The target, an F17 fimbrial protein from Burkholderiaceae: MKFAFAPVALAAGIVFASQAAHAVDGTITFNGNITPTSCEINGNGTGSKSFTVTLPTVSAKTLDAAGARAGRTPFTIALNCDADTGAVHTYFEPGPTTDASTGNLVINSGTGTATNVQIGLLNADFSQIKAGFADSAQNSLAVPLASGAATLSYFAEYVATGQATSGAANSSVMYTIAYP

The starting design, a 93-residue minibinder: MKKKFIKEISLKELEELMEKADEQTYYMKPKRVKNGVVVNFVDADGNFYLMFIDLKGKFYNLAEAKLEELPKENLEKVFEKLVKEFEKEIEKL

Folding the sequences together gives this model.
Amino acid sequence: MKFAFAPVALAAGIVFASQAAHAVDGTITFNGNITPTSCEINGNGTGSKSFTVTLPTVSAKTLDAAGARAGRTPFTIALNCDADTGAVHTYFEPGPTTDASTGNLVINSGTGTATNVQIGLLNADFSQIKAGFADSAQNSLAVPLASGAATLSYFAEYVATGQATSGAANSSVMYTIAYP
Amino acid sequence: MKKKFIKEISLKELEELMEKADEQTYYMKPKRVKNGVVVNFVDADGNFYLMFIDLKGKFYNLAEAKLEELPKENLEKVFEKLVKEFEKEIEKL
Repeated sequence: MKFAFAPVALAAGIVFASQAAHAVDGTITFNGNITPTSCEINGNGTGSKSFTVTLPTVSAKTLDAAGARAGRTPFTIALNCDADTGAVHTYFEPGPTTDASTGNLVINSGTGTATNVQIGLLNADFSQIKAGFADSAQNSLAVPLASGAATLSYFAEYVATGQATSGAANSSVMYTIAYP
Repeated sequence: MKKKFIKEISLKELEELMEKADEQTYYMKPKRVKNGVVVNFVDADGNFYLMFIDLKGKFYNLAEAKLEELPKENLEKVFEKLVKEFEKEIEKL
């Protein structure tokens, strides 16, 4: 046998076995926050904390190359908090629909869904919010409370990651109101 | 600038105006001011809109014009001049 040592396959097998052998079985991480402030939330004028933002139908032609943007749509989160002062911002939580590389929302998968497109979130000044990033890295701009009230003004838009295809382009994100 | 007014508009009205915006329309960099953000866009019909979003979540249409009726200089310079023209009025909102 020209290689009594062969086995690159054995080396590959050893690598897999090594990944299974460690002192613990795994780590469970719990992230949470308890705020001293309570806020009433009116999402997008609906009177509810959970709400829908409907983006316009756009042509795939407008999203034909990475970085192309379309369908920029305003939305708001209005707050009444039990504190008179301070500032609040939205923390857009990481989840199955947040893209850790782009900071955009991933389109729900399914038959007939659009591809090569994500949903971007913007502050009122059109700067990107990196949804699902660490709170300090999201660039979700804070708004000062005035007599306990604030309105957080945002935009959502389509963002091409390549030549977009036609189809349904839906997503979601969980959020928490952050108080400093 | 052909029309100069300050009209409070609803979130729904702002949404409807922005649906008219051509995705290929140039959005100039918004200008932060003391009590909010001045934004702008051009719709598919060549209408230029100047908008203000205050920190209280109110929206205002500040001015409208046809692009062909604006000064014959760079649109970003026109935008900067318009922000300065409205600055004192915006501070009172």

The site spans target strands carrying P74, T76 and F155 and nearby loops carrying R72, D125 and F126. The binder's first helix lies over P74, while its strands and loops meet the patch around D125, F126 and F155. All structures and outcomes here come from computation, and none has been measured. Each step is compared with the working design, meaning the best one so far.

Step 1. Binder E15, in the first helix, rests on target T73 and P74, and binder loop residue P30 rests on target D125 and F126. What do E15I and P30M do together?

Result: The variant is a much poorer predicted binder, with no reliable placement on the target. Losing a polar helix residue or a loop-stiffening proline could be responsible, but this step cannot separate the two.

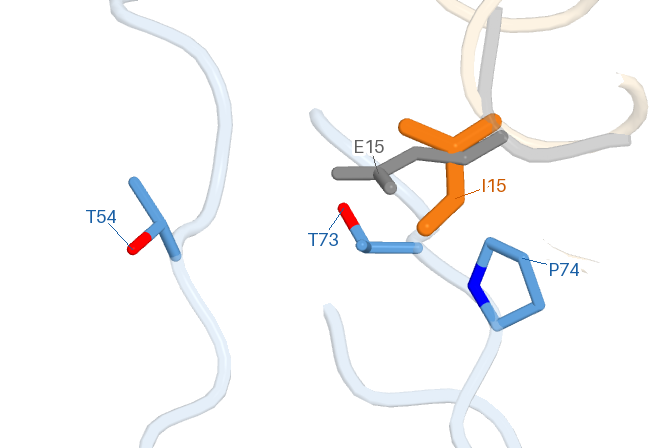
E15I, overlaid on the earlier pose near target T54, T73 and P74, with the old side chain gray, the new one orange and target residues blue. Only one of the repeated predictions is pictured each time, with dashes for its possible hydrogen bonds; only those that persist from model to model count as bonds in the text.

Step 2. Binder G57, in the fourth strand, only grazes target T151 and S153. How does G57L fare?

Result: The replacement is predicted to be very harmful, and the complex has no convincing arrangement. Leucine may need more room than the target strand leaves, or the binder's backbone may need glycine's flexibility.

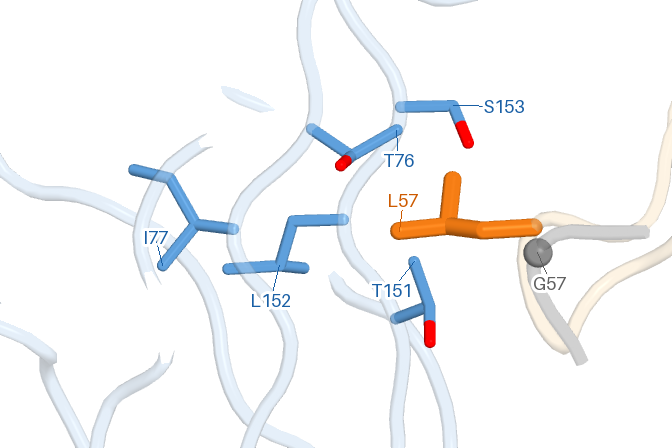
G57L, overlaid on the earlier pose near target T76, T151 and S153.

Step 3. What about G57Y, which puts an aromatic ring at that same light contact with target T151 and S153?

Result: This is also a far poorer predicted binder that cannot be placed with confidence, so the starting design stays. Aliphatic and aromatic replacements fare alike, suggesting that the trouble is bulk or the loss of glycine itself.

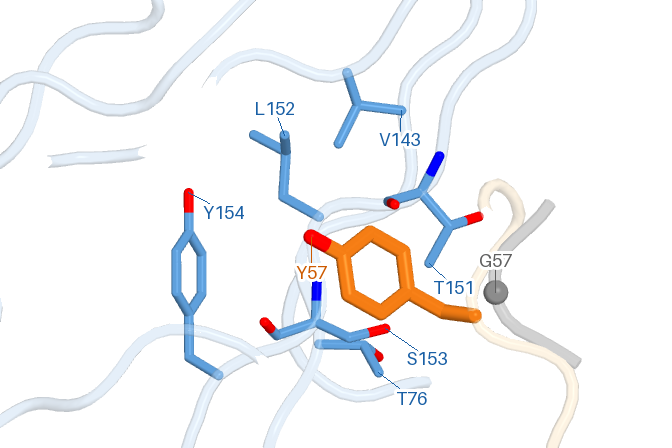
G57Y, overlaid on the earlier pose near target V143, T151 and S153.

Step 4. Binder E15 touches target T73 and P74, and binder R32, in the first strand, forms a salt bridge with target D125. What follows from E15N with R32K?

Result: The pair is predicted to be helpful, and both enter the working design. N15 touches P74 but not T73, while K32 keeps the salt bridge and also lies against D125. Elsewhere, binder L55 loses contact with target P144. Lysine may fit the aspartate more snugly, or a neutral residue may suit position 15, but neither replacement can be credited alone.

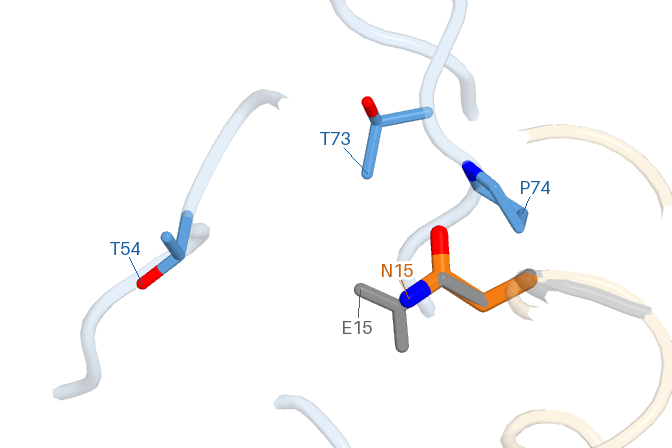
E15N beside target T54, T73 and P74.

Step 5. Binder V39, in the second strand, touches target F126. What is the effect of V39F?

Result: The variant is a better predicted binder, and F39 is carried forward. Its ring reaches target F155 as well as F126, probably filling an aromatic patch that valine is too short to span.

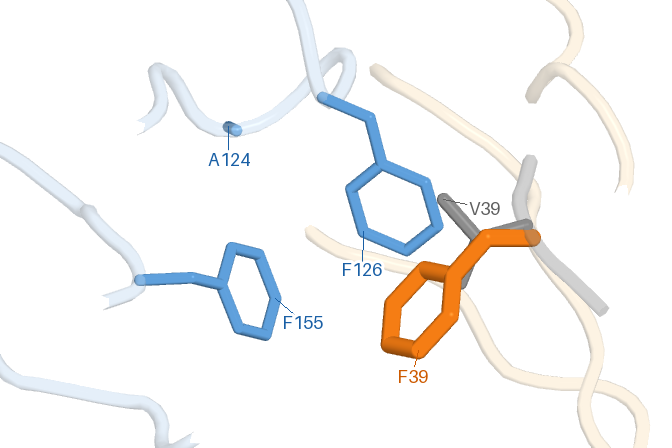
V39F with target A124, F126 and F155.

Step 6. Binder P30 sits against target D125 and F126. What happens with P30E?

Result: It is predicted to be strongly harmful, leaving no dependable model of the complex. Glutamate may be repelled by D125, and the loop loses proline's rigidity. A need for proline would also fit step 1.

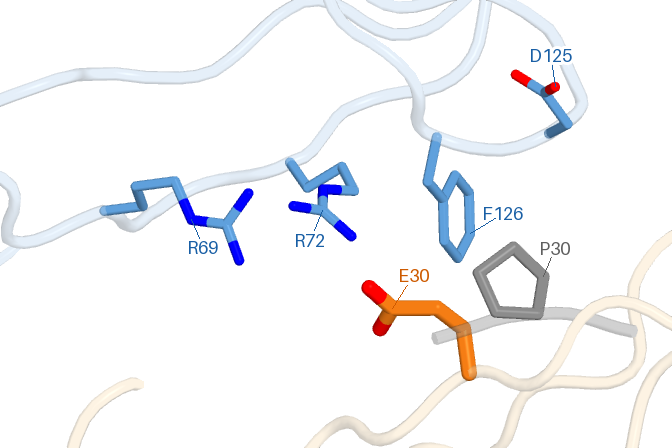
P30E among target R69, R72, D125 and F126.

Step 7. Binder I53, in the third strand, leans on target F155. How does I53Y compare?

Result: This is a much poorer predicted binder whose position on the target is uncertain. A larger ring with a polar hydroxyl may crowd a hydrophobic patch that binder F39 already shares.

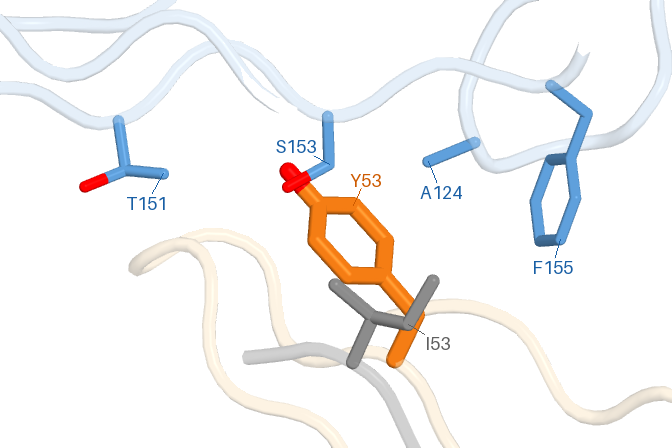
I53Y near target A124, T151, S153 and F155.

Step 8. Binder loop residue E23 touches target A70 and hydrogen-bonds to the backbone of target G71, while binder F39 meets target F126 and F155. What comes of E23I with F39S?

Result: Together they are predicted to be very harmful. I23 holds no lasting contact with the target, and S39 touches F126 but no longer F155. Both the lost hydrogen bond and the lost aromatic packing could contribute.

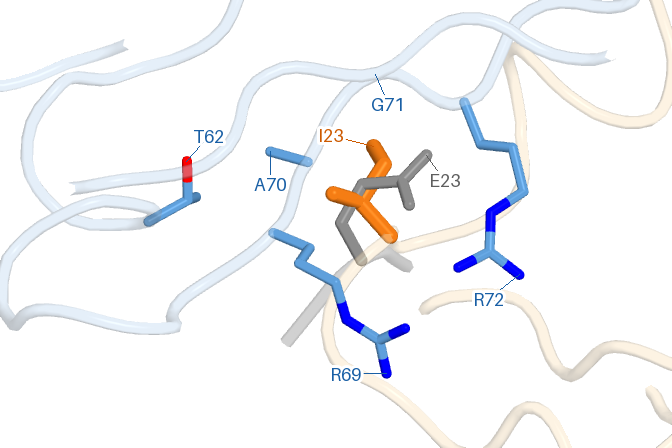
E23I near target T62, A70, G71 and R72.

Step 9. What if binder E23, with its contacts to target A70 and G71, is changed alone, as E23S?

Result: The replacement is predicted to be harmless but brings no clear gain, so the working design keeps E23. Serine touches target T62 and A70 without the bond to G71. That bond therefore seems dispensable, which casts suspicion on F39S in step 8 without clearing E23I.

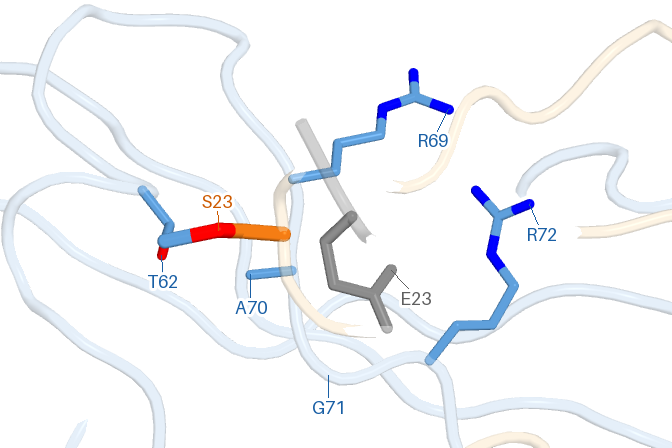
E23S near target T62, A70, G71 and R72.

Step 10. Binder F39 lies against target F126 and F155. What does F39M, which is hydrophobic but flexible, do there?

Result: It makes a far poorer predicted binder. Methionine still touches both residues, so the contacts alone do not explain the drop. A flat, rigid ring may suit these phenylalanines better than a mobile chain.

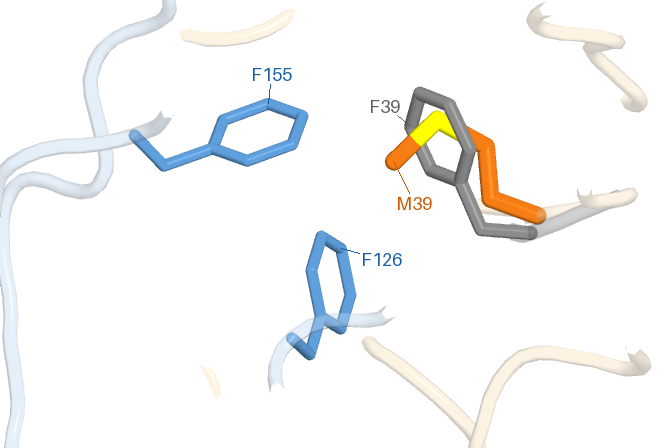
F39M with target F126 and F155.

Step 11. Binder L14, in the first helix, rests on target P74, and binder loop residue Q24 just brushes target K61 and T62. How do L14Y and Q24R fare together?

Result: The combination is predicted to be severely harmful, and no trustworthy bound arrangement emerges. Tyrosine might crowd P74, or arginine might be repelled by K61, but their effects are not separated.

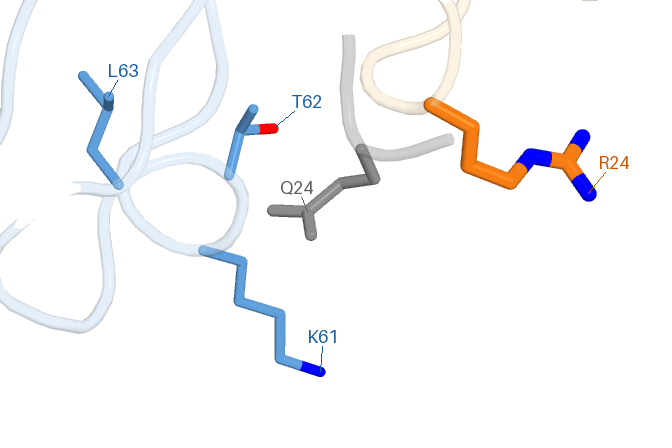
Q24R, overlaid on the earlier pose near target K61, T62 and L63.

Step 12. Binder N15 touches target P74. What happens when N15Q lengthens the side chain by one carbon?

Result: The variant is a better predicted binder and becomes the working design. Q15 still lies on P74 and now hydrogen-bonds to its backbone and to target N44. Elsewhere, binder E23 gains packing and a hydrogen bond with target T62, while binder K56 loses its backbone hydrogen bond to target T151. The extra length probably lets the amide reach partners that asparagine cannot. Unlike the starting glutamate, glutamine can also donate hydrogen bonds.

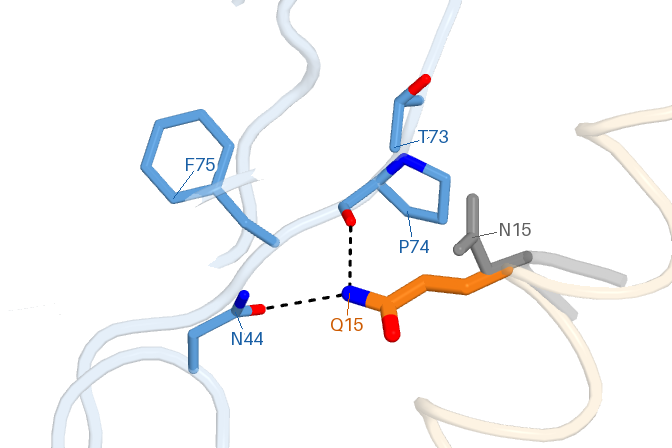
N15Q with target N44, T73, P74 and F75.

Step 13. Binder Y26, in a loop, lies against target A70 and R72. What is the effect of Y26P?

Result: The replacement is predicted to be helpful and is kept. P26 has no persistent contact with the target, so its own contacts do not account for the gain. Proline may hold the loop in a shape that positions its neighbors well.

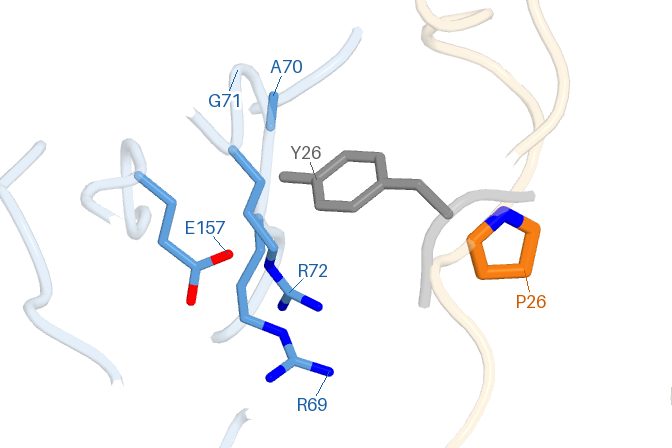
Y26P near target R69, A70, R72 and E157.

Step 14. Binder V37, in the second strand, sits on target A124 and D125. How does V37D fare?

Result: A much poorer predicted binder results. D37 touches D125 but not A124. Binder K32 also stops packing against D125, and binder E23 loses its hydrogen bond to target T62. The likely cause is a negative charge beside the target's aspartate in place of nonpolar packing.

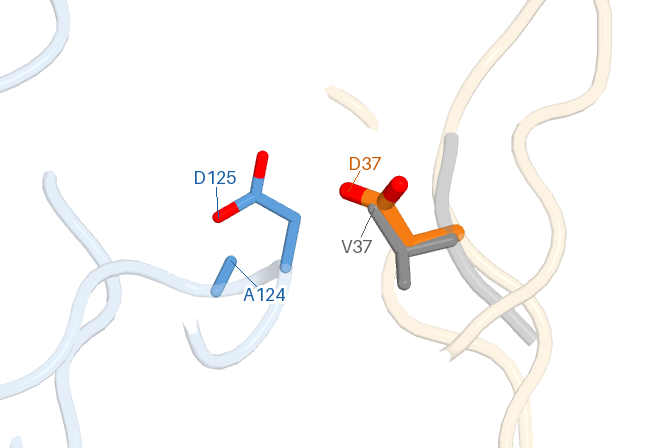
V37D beside target A124 and D125.

Step 15. Binder F39 spans target F126 and F155. What about the branched side chain of F39I?

Result: It is predicted to be harmful, so F39 stays. Isoleucine touches both phenylalanines, and binder Y27 even gains a contact with F126, so the contacts leave the decline unexplained. As with methionine, the inference is that hydrophobic character alone does not replace the ring.

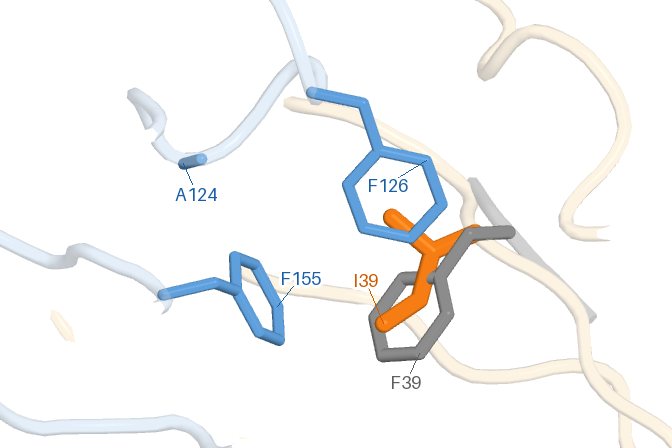
F39I with target A124, F126 and F155.

The best design overall carries E15Q, Y26P, R32K and V39F relative to the start: MKKKFIKEISLKELQELMEKADEQTPYMKPKKVKNGVVFNFVDADGNFYLMFIDLKGKFYNLAEAKLEELPKENLEKVFEKLVKEFEKEIEKL

It is a far better predicted binder than the starting design, and its interface is modelled with confidence.

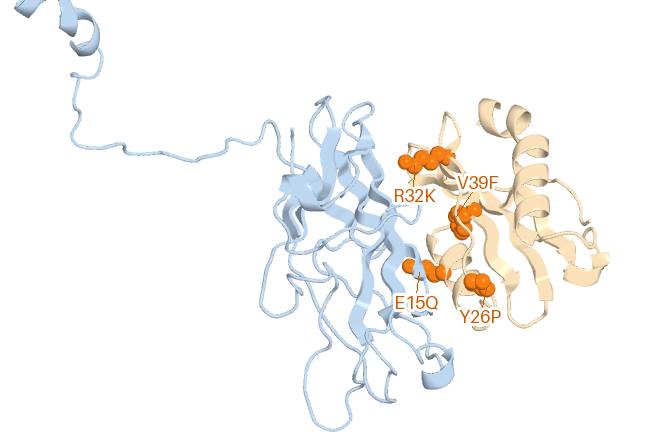
The whole final complex, with the target pale blue, the binder pale orange and the side chains that differ from the start as orange spheres.

What does this target want from a binder? The predictions favor phenylalanine at binder position 39, against target F126 and F155, over valine, isoleucine or methionine, with binder I53 also on F155. Around target D125, they favor a positive side chain at binder position 32, nonpolar valine at 37 and proline at 30. Lysine at 32 is tested only alongside another replacement, so its advantage over arginine is uncertain.

Along the first helix, they favor glutamine at binder position 15, long enough to hydrogen-bond to target N44 and the P74 backbone. Binder L11, L14, M18 and F59 supply hydrophobic packing around target P74 and T76, though none is varied alone. Proline is favored at binder loop position 26. Nearby in the final model, binder Y27 hydrogen-bonds to the backbone of target R72, and binder E23 to target S59 and T62, although serine is tolerated at 23 in an earlier design.

The predictions argue against acidic residues at binder positions 30 and 37 near target D125, bulky replacements for binder G57, tyrosine at 53, and giving up the ring at 39.